# Design review: a nanobody against an SseB N-terminal domain protein

The site on this target posed a problem of mixed chemistry. Its short strands and loops set leucine, valine, proline and phenylalanine side chains among arginines and acidic residues, so a binder had to cover nonpolar surface while accommodating the charges and backbone groups beside it. The target was the SseB protein N-terminal domain-containing protein from Leucobacter komagatae, possibly just one domain of it, and the binder was a 116-residue nanobody. All structures and outcomes here were computed, and none was tested at the bench.

Target sequence: MIPPVLYLPMRMSDDGTSGADLRELPDGRRALLAYTALDRLALQCGEEQPWSLVGIEALAELKSEHKFDVVAFDPEIAPQLRVGGKLL

Starting nanobody: EVKLVESGGGLVQPGGSLRLSCAASGSISSFLVVGWYRQTPGKQRDLVADILGFGTKNYGDSVKGRFTISRDNTKNTVYLQMNSLKPEDTAVYYCYGLKVSGSEYWGQGTQVTVSS

The two are predicted to dock like this:
């Protein structure tokens, strides 16, 4: 069940820009991390984790523009991967 | 440290079935990705099937409709049901897990041989 909007954890790039958190798979696909509820994002990524709200239609357009390949919904994050209330 | 151990490989005739299991020594619910890759000599490991997050399943084109990935979080086990096997499915099958840290976990592989 996919709600009409998703919460995307954001990461700061080396050049100071921010973007959605993408993780590379062994076959080269890029997985977008996405949460179906803000409290789930805060629980898993941390209370200080930057995030962006994206509608399903906008997400579909991003996929058609090859901005990501697959989505990982509501991934669990081990506590040691959070520092300062943010996802490493 | 999580370890992944495959089982269920073997020799089977074309058209036959096998079920692979991958037992994890820790919780598989903590993986961003769990799944199966396969490799034939001289080639790269190819995606067979994986599960992302809470259940997005993906399959390689050559196995769609014949293979089914599933998992049982209470047993920390990932399964690959392989039906309608063909000689071209002959390969070493590797269980795979990826944590969001980027840490990759690979099993040692189990041989599947489809031959008359």
């Amino acid at each position: 069940m996919i709600p009409p909007v998703l919460y995307l954890p954001m990461r700061m790039s080396d050049d100071g820009t921010s973007g959605a958190d993408l993780r590379e798979l062994p076959d080269g696909r890029r997985a977008l991390l996405a949460y179906t509820a803000l409290d789930r994002l805060a629980l898993q990524c941390g209370e200080e984790q930057p995030w962006s709200l994206v509608g399903i239609e906008a997400l579909a357009e991003l996929k058609s523009e090859h901005k990501f390949d697959v989505v990982a919904f509501d991934p669990e994050i081990a506590p040691q991967l959070r520092v300062g209330g943010k996802l490493l | 440290e999580v370890k992944l151990v495959e089982s269920g490989g073997g020799l089977v005739q074309p058209g036959g079935s096998l079920r692979l299991s991958c037992a994890a020594s820790g919780s598989i619910s903590s993986f961003l990705v769990v799944g199966w890759y396969r490799q034939t000599p001289g080639k790269q490991r190819d995606l067979v099937a994986d599960i992302l997050g809470f259940g997005t399943k993906n399959y390689g084109d050559s196995v769609k409709g014949r293979f089914t990935i599933s998992r049982d979080n209470t047993k920390n086990t990932v399964y690959l049901q392989m039906n309608s096997l063909k000689p071209e499915d002959t390969a070493v099958y590797y269980c795979y897990g990826l944590k969001v840290s980027g840490s990759e976990y690979w099993g040692q592989g189990t041989q599947v041989t489809v031959s008359s």

Residues are numbered sequentially along each chain, without an antibody numbering scheme. Mutations always refer to the binder. Each mutant was made from the current lead, initially the starting nanobody, and compared with it.

## 1. D50S

D50S, in CDR2, made a much poorer predicted binder. The aspartate had formed a salt bridge with target R29, whereas the serine mutant could not be placed reliably on the target. Serine is shorter and uncharged, so the loss of that charge pairing was the likely cause. The starting design remained the current lead.

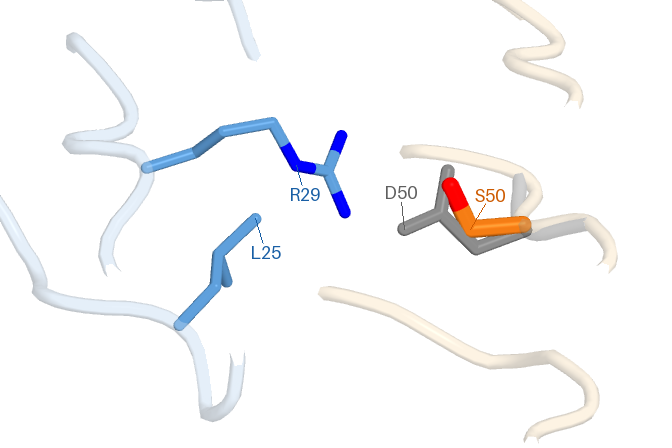
D50S overlaid on the earlier design's pose near target L25 and R29, with the old side chain gray, the new one orange and target residues blue. Dashes in these pictures mark polar contacts in a single prediction; the text goes by what most predictions agree on, which may be fewer bonds.

## 2. L32V

With L32V in CDR1, the modelled interaction got weaker, and the mutation was dropped. The leucine had nestled among target R23, L33, A72 and P75. The mutant had no dependable binding mode, but valine, a carbon shorter and branched nearer the backbone, probably could not span the same patch.

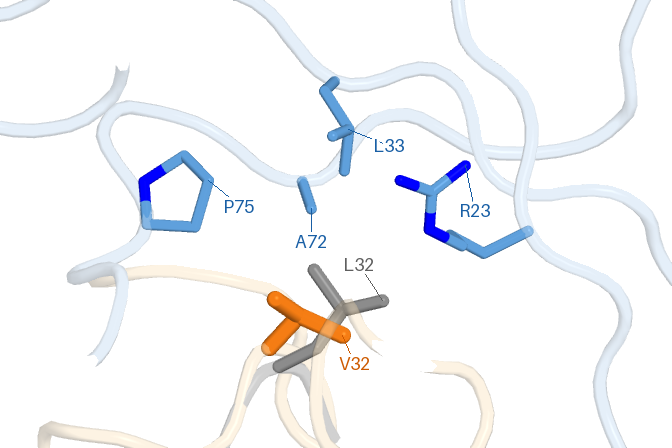
L32V with target R23, L33, A72 and P75.

## 3. F54H and Y96E

Predicted binding was sharply reduced by F54H in CDR2 together with Y96E in CDR3, and neither was kept. Binder F54 had lain against target D74 and shared a backbone hydrogen bond with F73, while binder Y96 had covered target P26. The mutant's placement was uncertain. Glutamate would be a poor cover for a proline ring, but the two effects could not be separated.

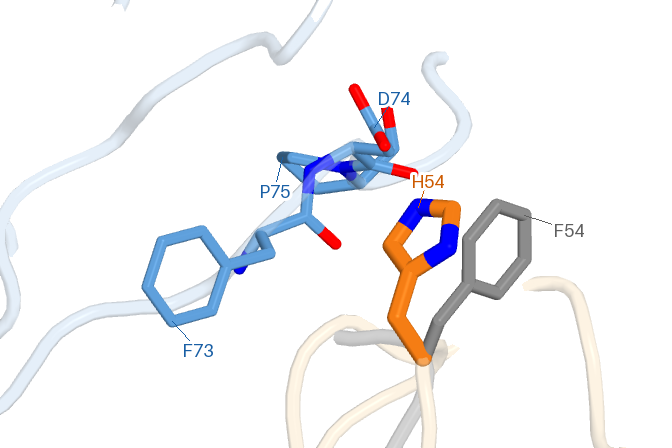
F54H superimposed on the earlier design's pose, with target F73, D74 and P75.

## 4. F54N and V100E

Pairing F54N with the CDR3 mutation V100E greatly weakened the modelled interaction, so the current lead stood. Binder V100 had sat among target R23, I77, L81 and L87, with a backbone hydrogen bond to R23. No trustworthy complex emerged for the mutant. A carboxylate in that mostly nonpolar hollow could be costly even beside an arginine, although removing the ring of binder F54 from target D74 may also have mattered.

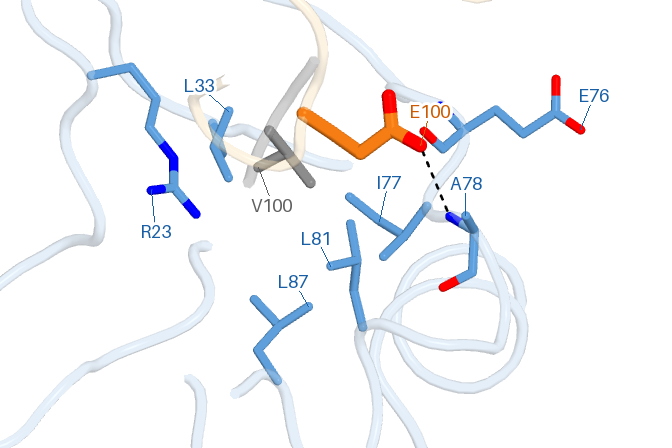
V100E amid target R23, L33, I77, L81 and L87.

## 5. G53N

The CDR2 mutant G53N was a poorer predicted binder and was set aside. The glycine had only grazed target A72 and F73, and with asparagine the nanobody's position became uncertain. So light a contact did not explain the loss. The loop may have needed glycine's backbone freedom, or lacked room for a side chain.

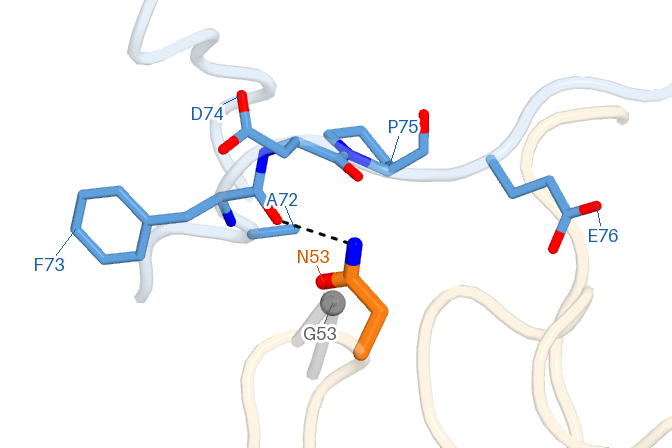
G53N alongside target A72, F73, D74 and P75.

## 6. Y96R

Y96R reduced predicted binding severely and was not retained. The tyrosine had rested on target P26, a favorable pairing of aromatic and proline rings, and the arginine mutant found no reliable fit. Both mutants with a charge at this position had fared badly, suggesting that the proline was better served by an uncharged ring.

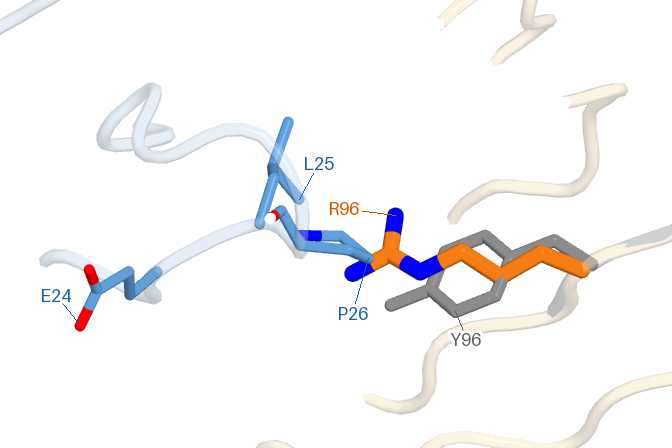
Y96R laid onto the earlier design's pose beside target E24, L25 and P26.

## 7. S30T

S30T in CDR1 improved predicted binding, and this mutant became the current lead. Serine had just brushed target E76, while threonine settled against both E76 and A78. Its added methyl group probably filled a small gap along this target loop without giving up the hydroxyl suited to a polar edge.

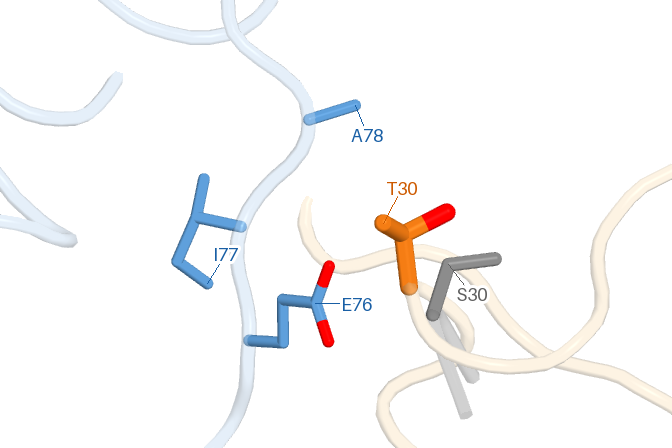
S30T next to target E76, I77 and A78.

## 8. G55F

The modelled interaction got stronger with G55F in CDR2, which was carried forward alongside S30T. Glycine had made no lasting contact with the target, whereas phenylalanine reached target M1 and F73. The ring presumably helped by covering nonpolar surface that the binder had left unused.

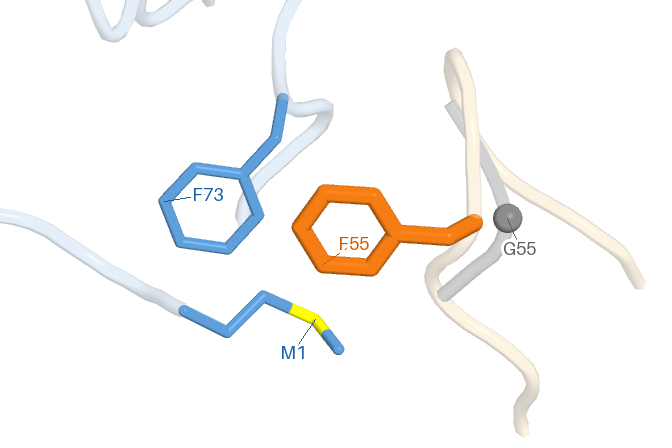
G55F with target M1 and F73.

## 9. G53E and S101W

Combining G53E with S101W in CDR3 gave a far poorer predicted binder, and both were discarded. Binder G53 had skimmed target A72, F73 and P75, and binder S101 had touched target L81. How the mutant would sit was unclear. Replacing the glycine had already proved costly, so the tryptophan could not be blamed on this evidence, though its bulk may have added crowding.

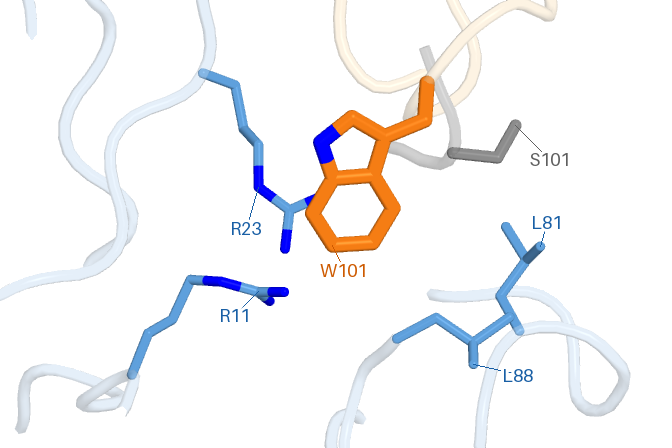
S101W overlaid on the earlier design's pose, with target R11, R23, L81 and L88.

## 10. S29K and F54T

S29K in CDR1 and F54T in CDR2 together yielded a better predicted binder, which took over as the current lead. Binder S29 had hydrogen-bonded to target E76; lysine lay along that glutamate and formed a salt bridge with it. Threonine preserved the backbone-to-backbone bond with target F73 and added hydrogen bonds to the backbone of F73 and D74. Binder L52 also gained contact with target V71.

Either mutation could have driven the gain. The result did show that position 54 could do without an aromatic ring, perhaps because a short hydroxyl side chain suited the exposed target backbone.

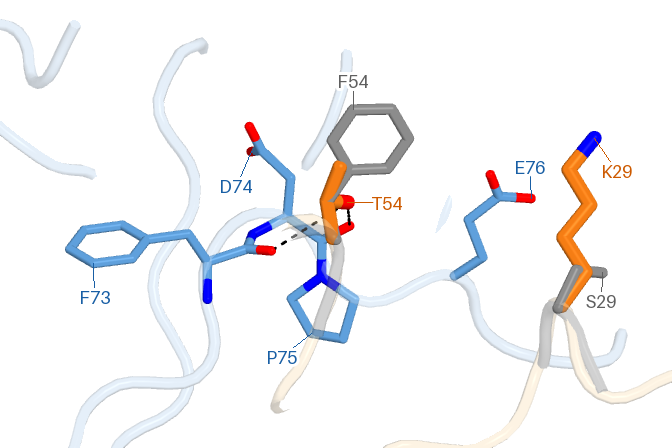
F54T and S29K with target F73, D74, P75 and E76.

## 11. F55W

Predicted binding was essentially unchanged by F55W, and phenylalanine stayed. In the current lead it had contacted target I2 and F73. Tryptophan kept F73 but exchanged I2 for T36 and D74, while binder T30 picked up target I77. The larger ring seemed to trade one patch for another, with F73 as the common partner.

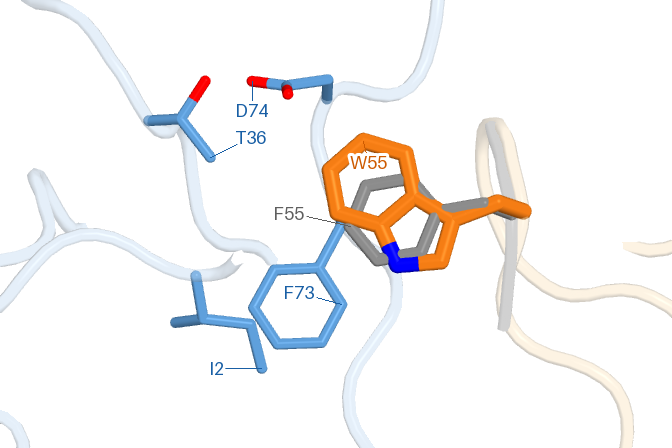
F55W among target I2, T36, F73 and D74.

## 12. G53D

G53D left the modelled interaction much weaker and was rejected. Where glycine had lightly met target A72, F73 and P75, aspartate pressed against F73 and hydrogen-bonded to its backbone. Binder Y37 gained a hydrogen bond to the backbone of target D27, and binder L98 met target L25. However, binder L32 lost target L33 and P75, and binder L52 lost target V71.

The new bonds apparently did not repay the disturbed nonpolar fit. Neutral asparagine had also been unfavorable, so the side chain itself seemed a likelier problem than charge alone.

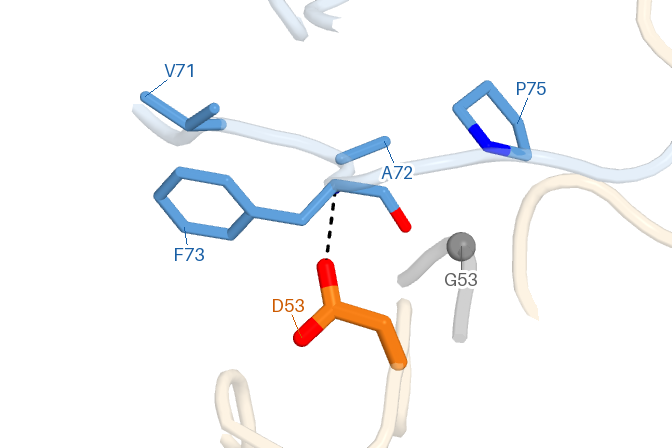
G53D beside target V71, A72, F73 and P75.

## 13. T30S and F55G

Restoring the original residues with T30S and F55G cut predicted binding heavily, so the current lead was kept. Serine made only glancing contact with target E76 and A78, and glycine gave up target I2 and F73. Binder L52 and T56 lost their hold on target V71, and binder T54 lost its hydrogen bond to the D74 backbone. New contacts from binder V33 to target L25 and from T54 to D74 evidently did not compensate. The result agreed with the earlier separate gains and suggested that these side chains also steadied their neighbors.

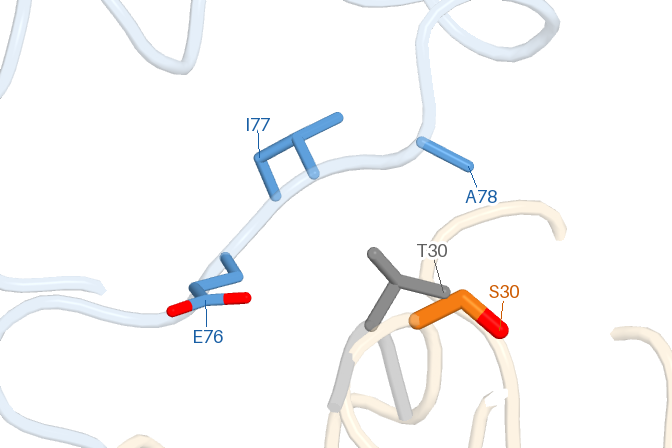
T30S near target E76, I77 and A78.

## 14. L52V and T56N

The CDR2 pair L52V and T56N strengthened the modelled interaction and was adopted into the current lead. Valine held on to target V70 and A72 but no longer reached V71. Asparagine maintained threonine's hydrogen bond to the V71 backbone and additionally leaned against target F73. A smaller residue at 52 may have let the loop seat more comfortably, or the added contact at 56 may have helped; neither mutation was tested alone.

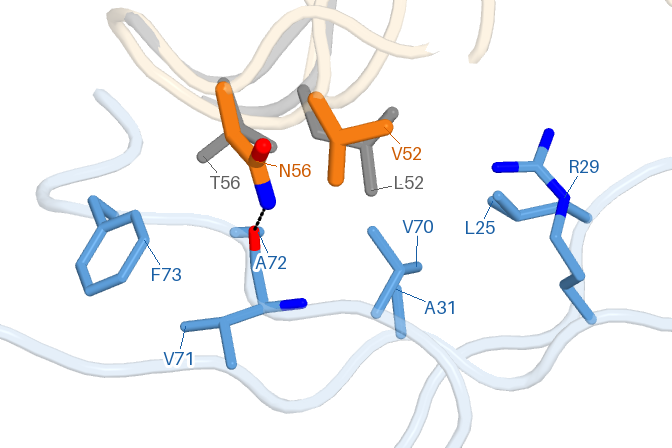
L52V and T56N with target V70, V71, A72 and F73.

## 15. V33L and N56W

V33L in CDR1 with N56W produced a much poorer predicted binder, and neither went forward. Leucine touched target L25, as valine had. Tryptophan retained the hydrogen bond to the target V71 backbone but left F73 for K63, V70 and V71. Binder L32 moved from target L33 and P75 toward L25 and A31, binder T30 lost target E76, and binder D50 came close to the like charge of target D27. The added bulk, at one position or both, appeared to have shifted the nanobody into a less favorable seat.

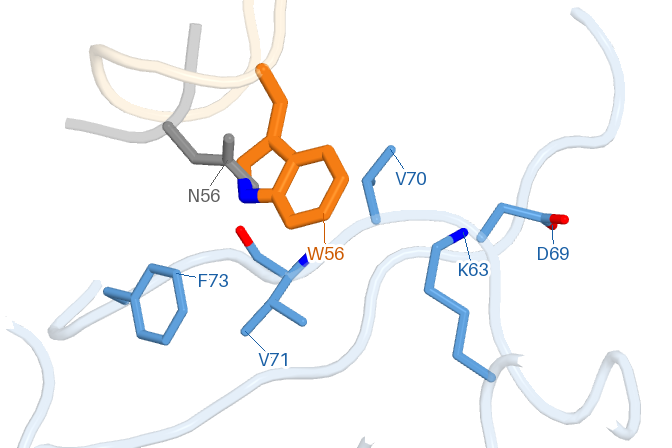
N56W with target K63, V70, V71 and F73.

## 16. L98I

Predicted binding fell with L98I in CDR3, and leucine was retained. It had made only marginal contact with target E24 and L25, whereas isoleucine sat against L25 and P26. The fuller contact did not account for the decline. Branching next to the backbone may have suited the binder's own structure less well.

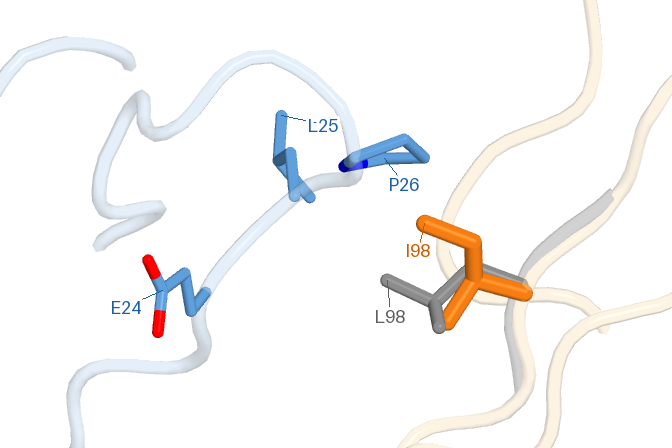
L98I facing target E24, L25 and P26.

## 17. D50S and V52F

The modelled interaction became far weaker with D50S and V52F, and both were dropped. Binder D50 had paired with target R29, and binder V52 had fitted against target V70 and A72. The mutant could not be positioned with any certainty. D50S alone had been very damaging earlier, so the missing salt bridge was a sufficient explanation, and the effect of phenylalanine remained unknown.

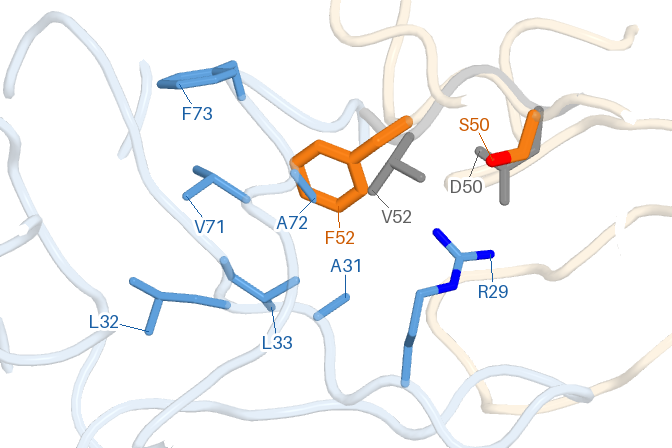
V52F and D50S superimposed on the earlier design's pose, with target R29, A31, V71 and A72.

## 18. F55Y and N56Y

F55Y with N56Y greatly reduced predicted binding, leaving the current lead in place. Tyrosine at 55 kept target F73 but lost I2. Tyrosine at 56 scarcely reached target V71, forfeiting asparagine's hydrogen bond to that backbone and its contact with F73. Binder L98 gained target L25, to no evident benefit. Since tryptophan had been tolerated at 55 and both mutants with a ring at 56 had done badly, position 56 was the likelier source, though neither ring there was tested alone.

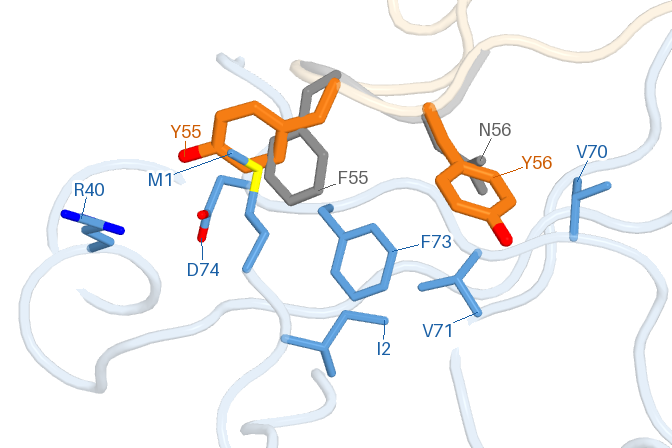
F55Y and N56Y with target I2, V70, V71 and F73.

## The best design

The best design was mutant 14, carrying S29K, S30T, L52V, F54T, G55F and T56N. It was a far better predicted binder than the starting nanobody, and its interface was modelled with confidence.

Final nanobody: EVKLVESGGGLVQPGGSLRLSCAASGSIKTFLVVGWYRQTPGKQRDLVADIVGTFNKNYGDSVKGRFTISRDNTKNTVYLQMNSLKPEDTAVYYCYGLKVSGSEYWGQGTQVTVSS

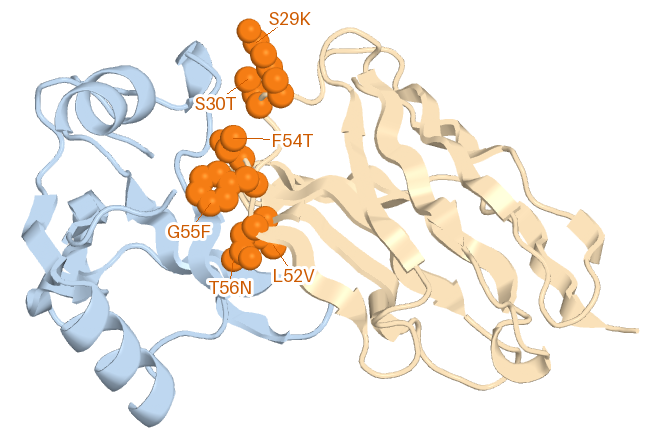
The whole final complex, with the target pale blue, the binder pale orange and side chains that differ from the start as orange spheres.

## What this target wants from a binder

The predictions favored a binder that followed the target from V70 to A78 closely. In CDR2, that meant a modest nonpolar residue at 52 against target V70 and A72, glycine at 53, and a ring at 55 against target F73, with phenylalanine and tryptophan about equal. Compact polar residues at 54 and 56 supplied hydrogen bonds to the target backbone, although each arrived with a second mutation. In CDR1, threonine was preferred at 30. Lysine at 29 lay against target E76, but its salt bridge did not persist in the final model.

The rest of the interface rested on original residues. The models favored aspartate at 50 opposite target R29, leucine at 32 among target R23, L33 and P75, and tyrosine at 96 on target P26, which framework residues Y37 and W106 also covered. Binder V33 met target L25, and binder V100 occupied the hollow lined by target R23, I77, L81 and L87.

The predictions argued against removing the charge at 50, shortening 32, replacing the glycine at 53, putting a charge at 96 or using isoleucine at 98. Paired mutants also cast doubt on an acid at 100 and large rings at 56. Added contacts alone were a poor guide, especially when they displaced the nonpolar fit already in place.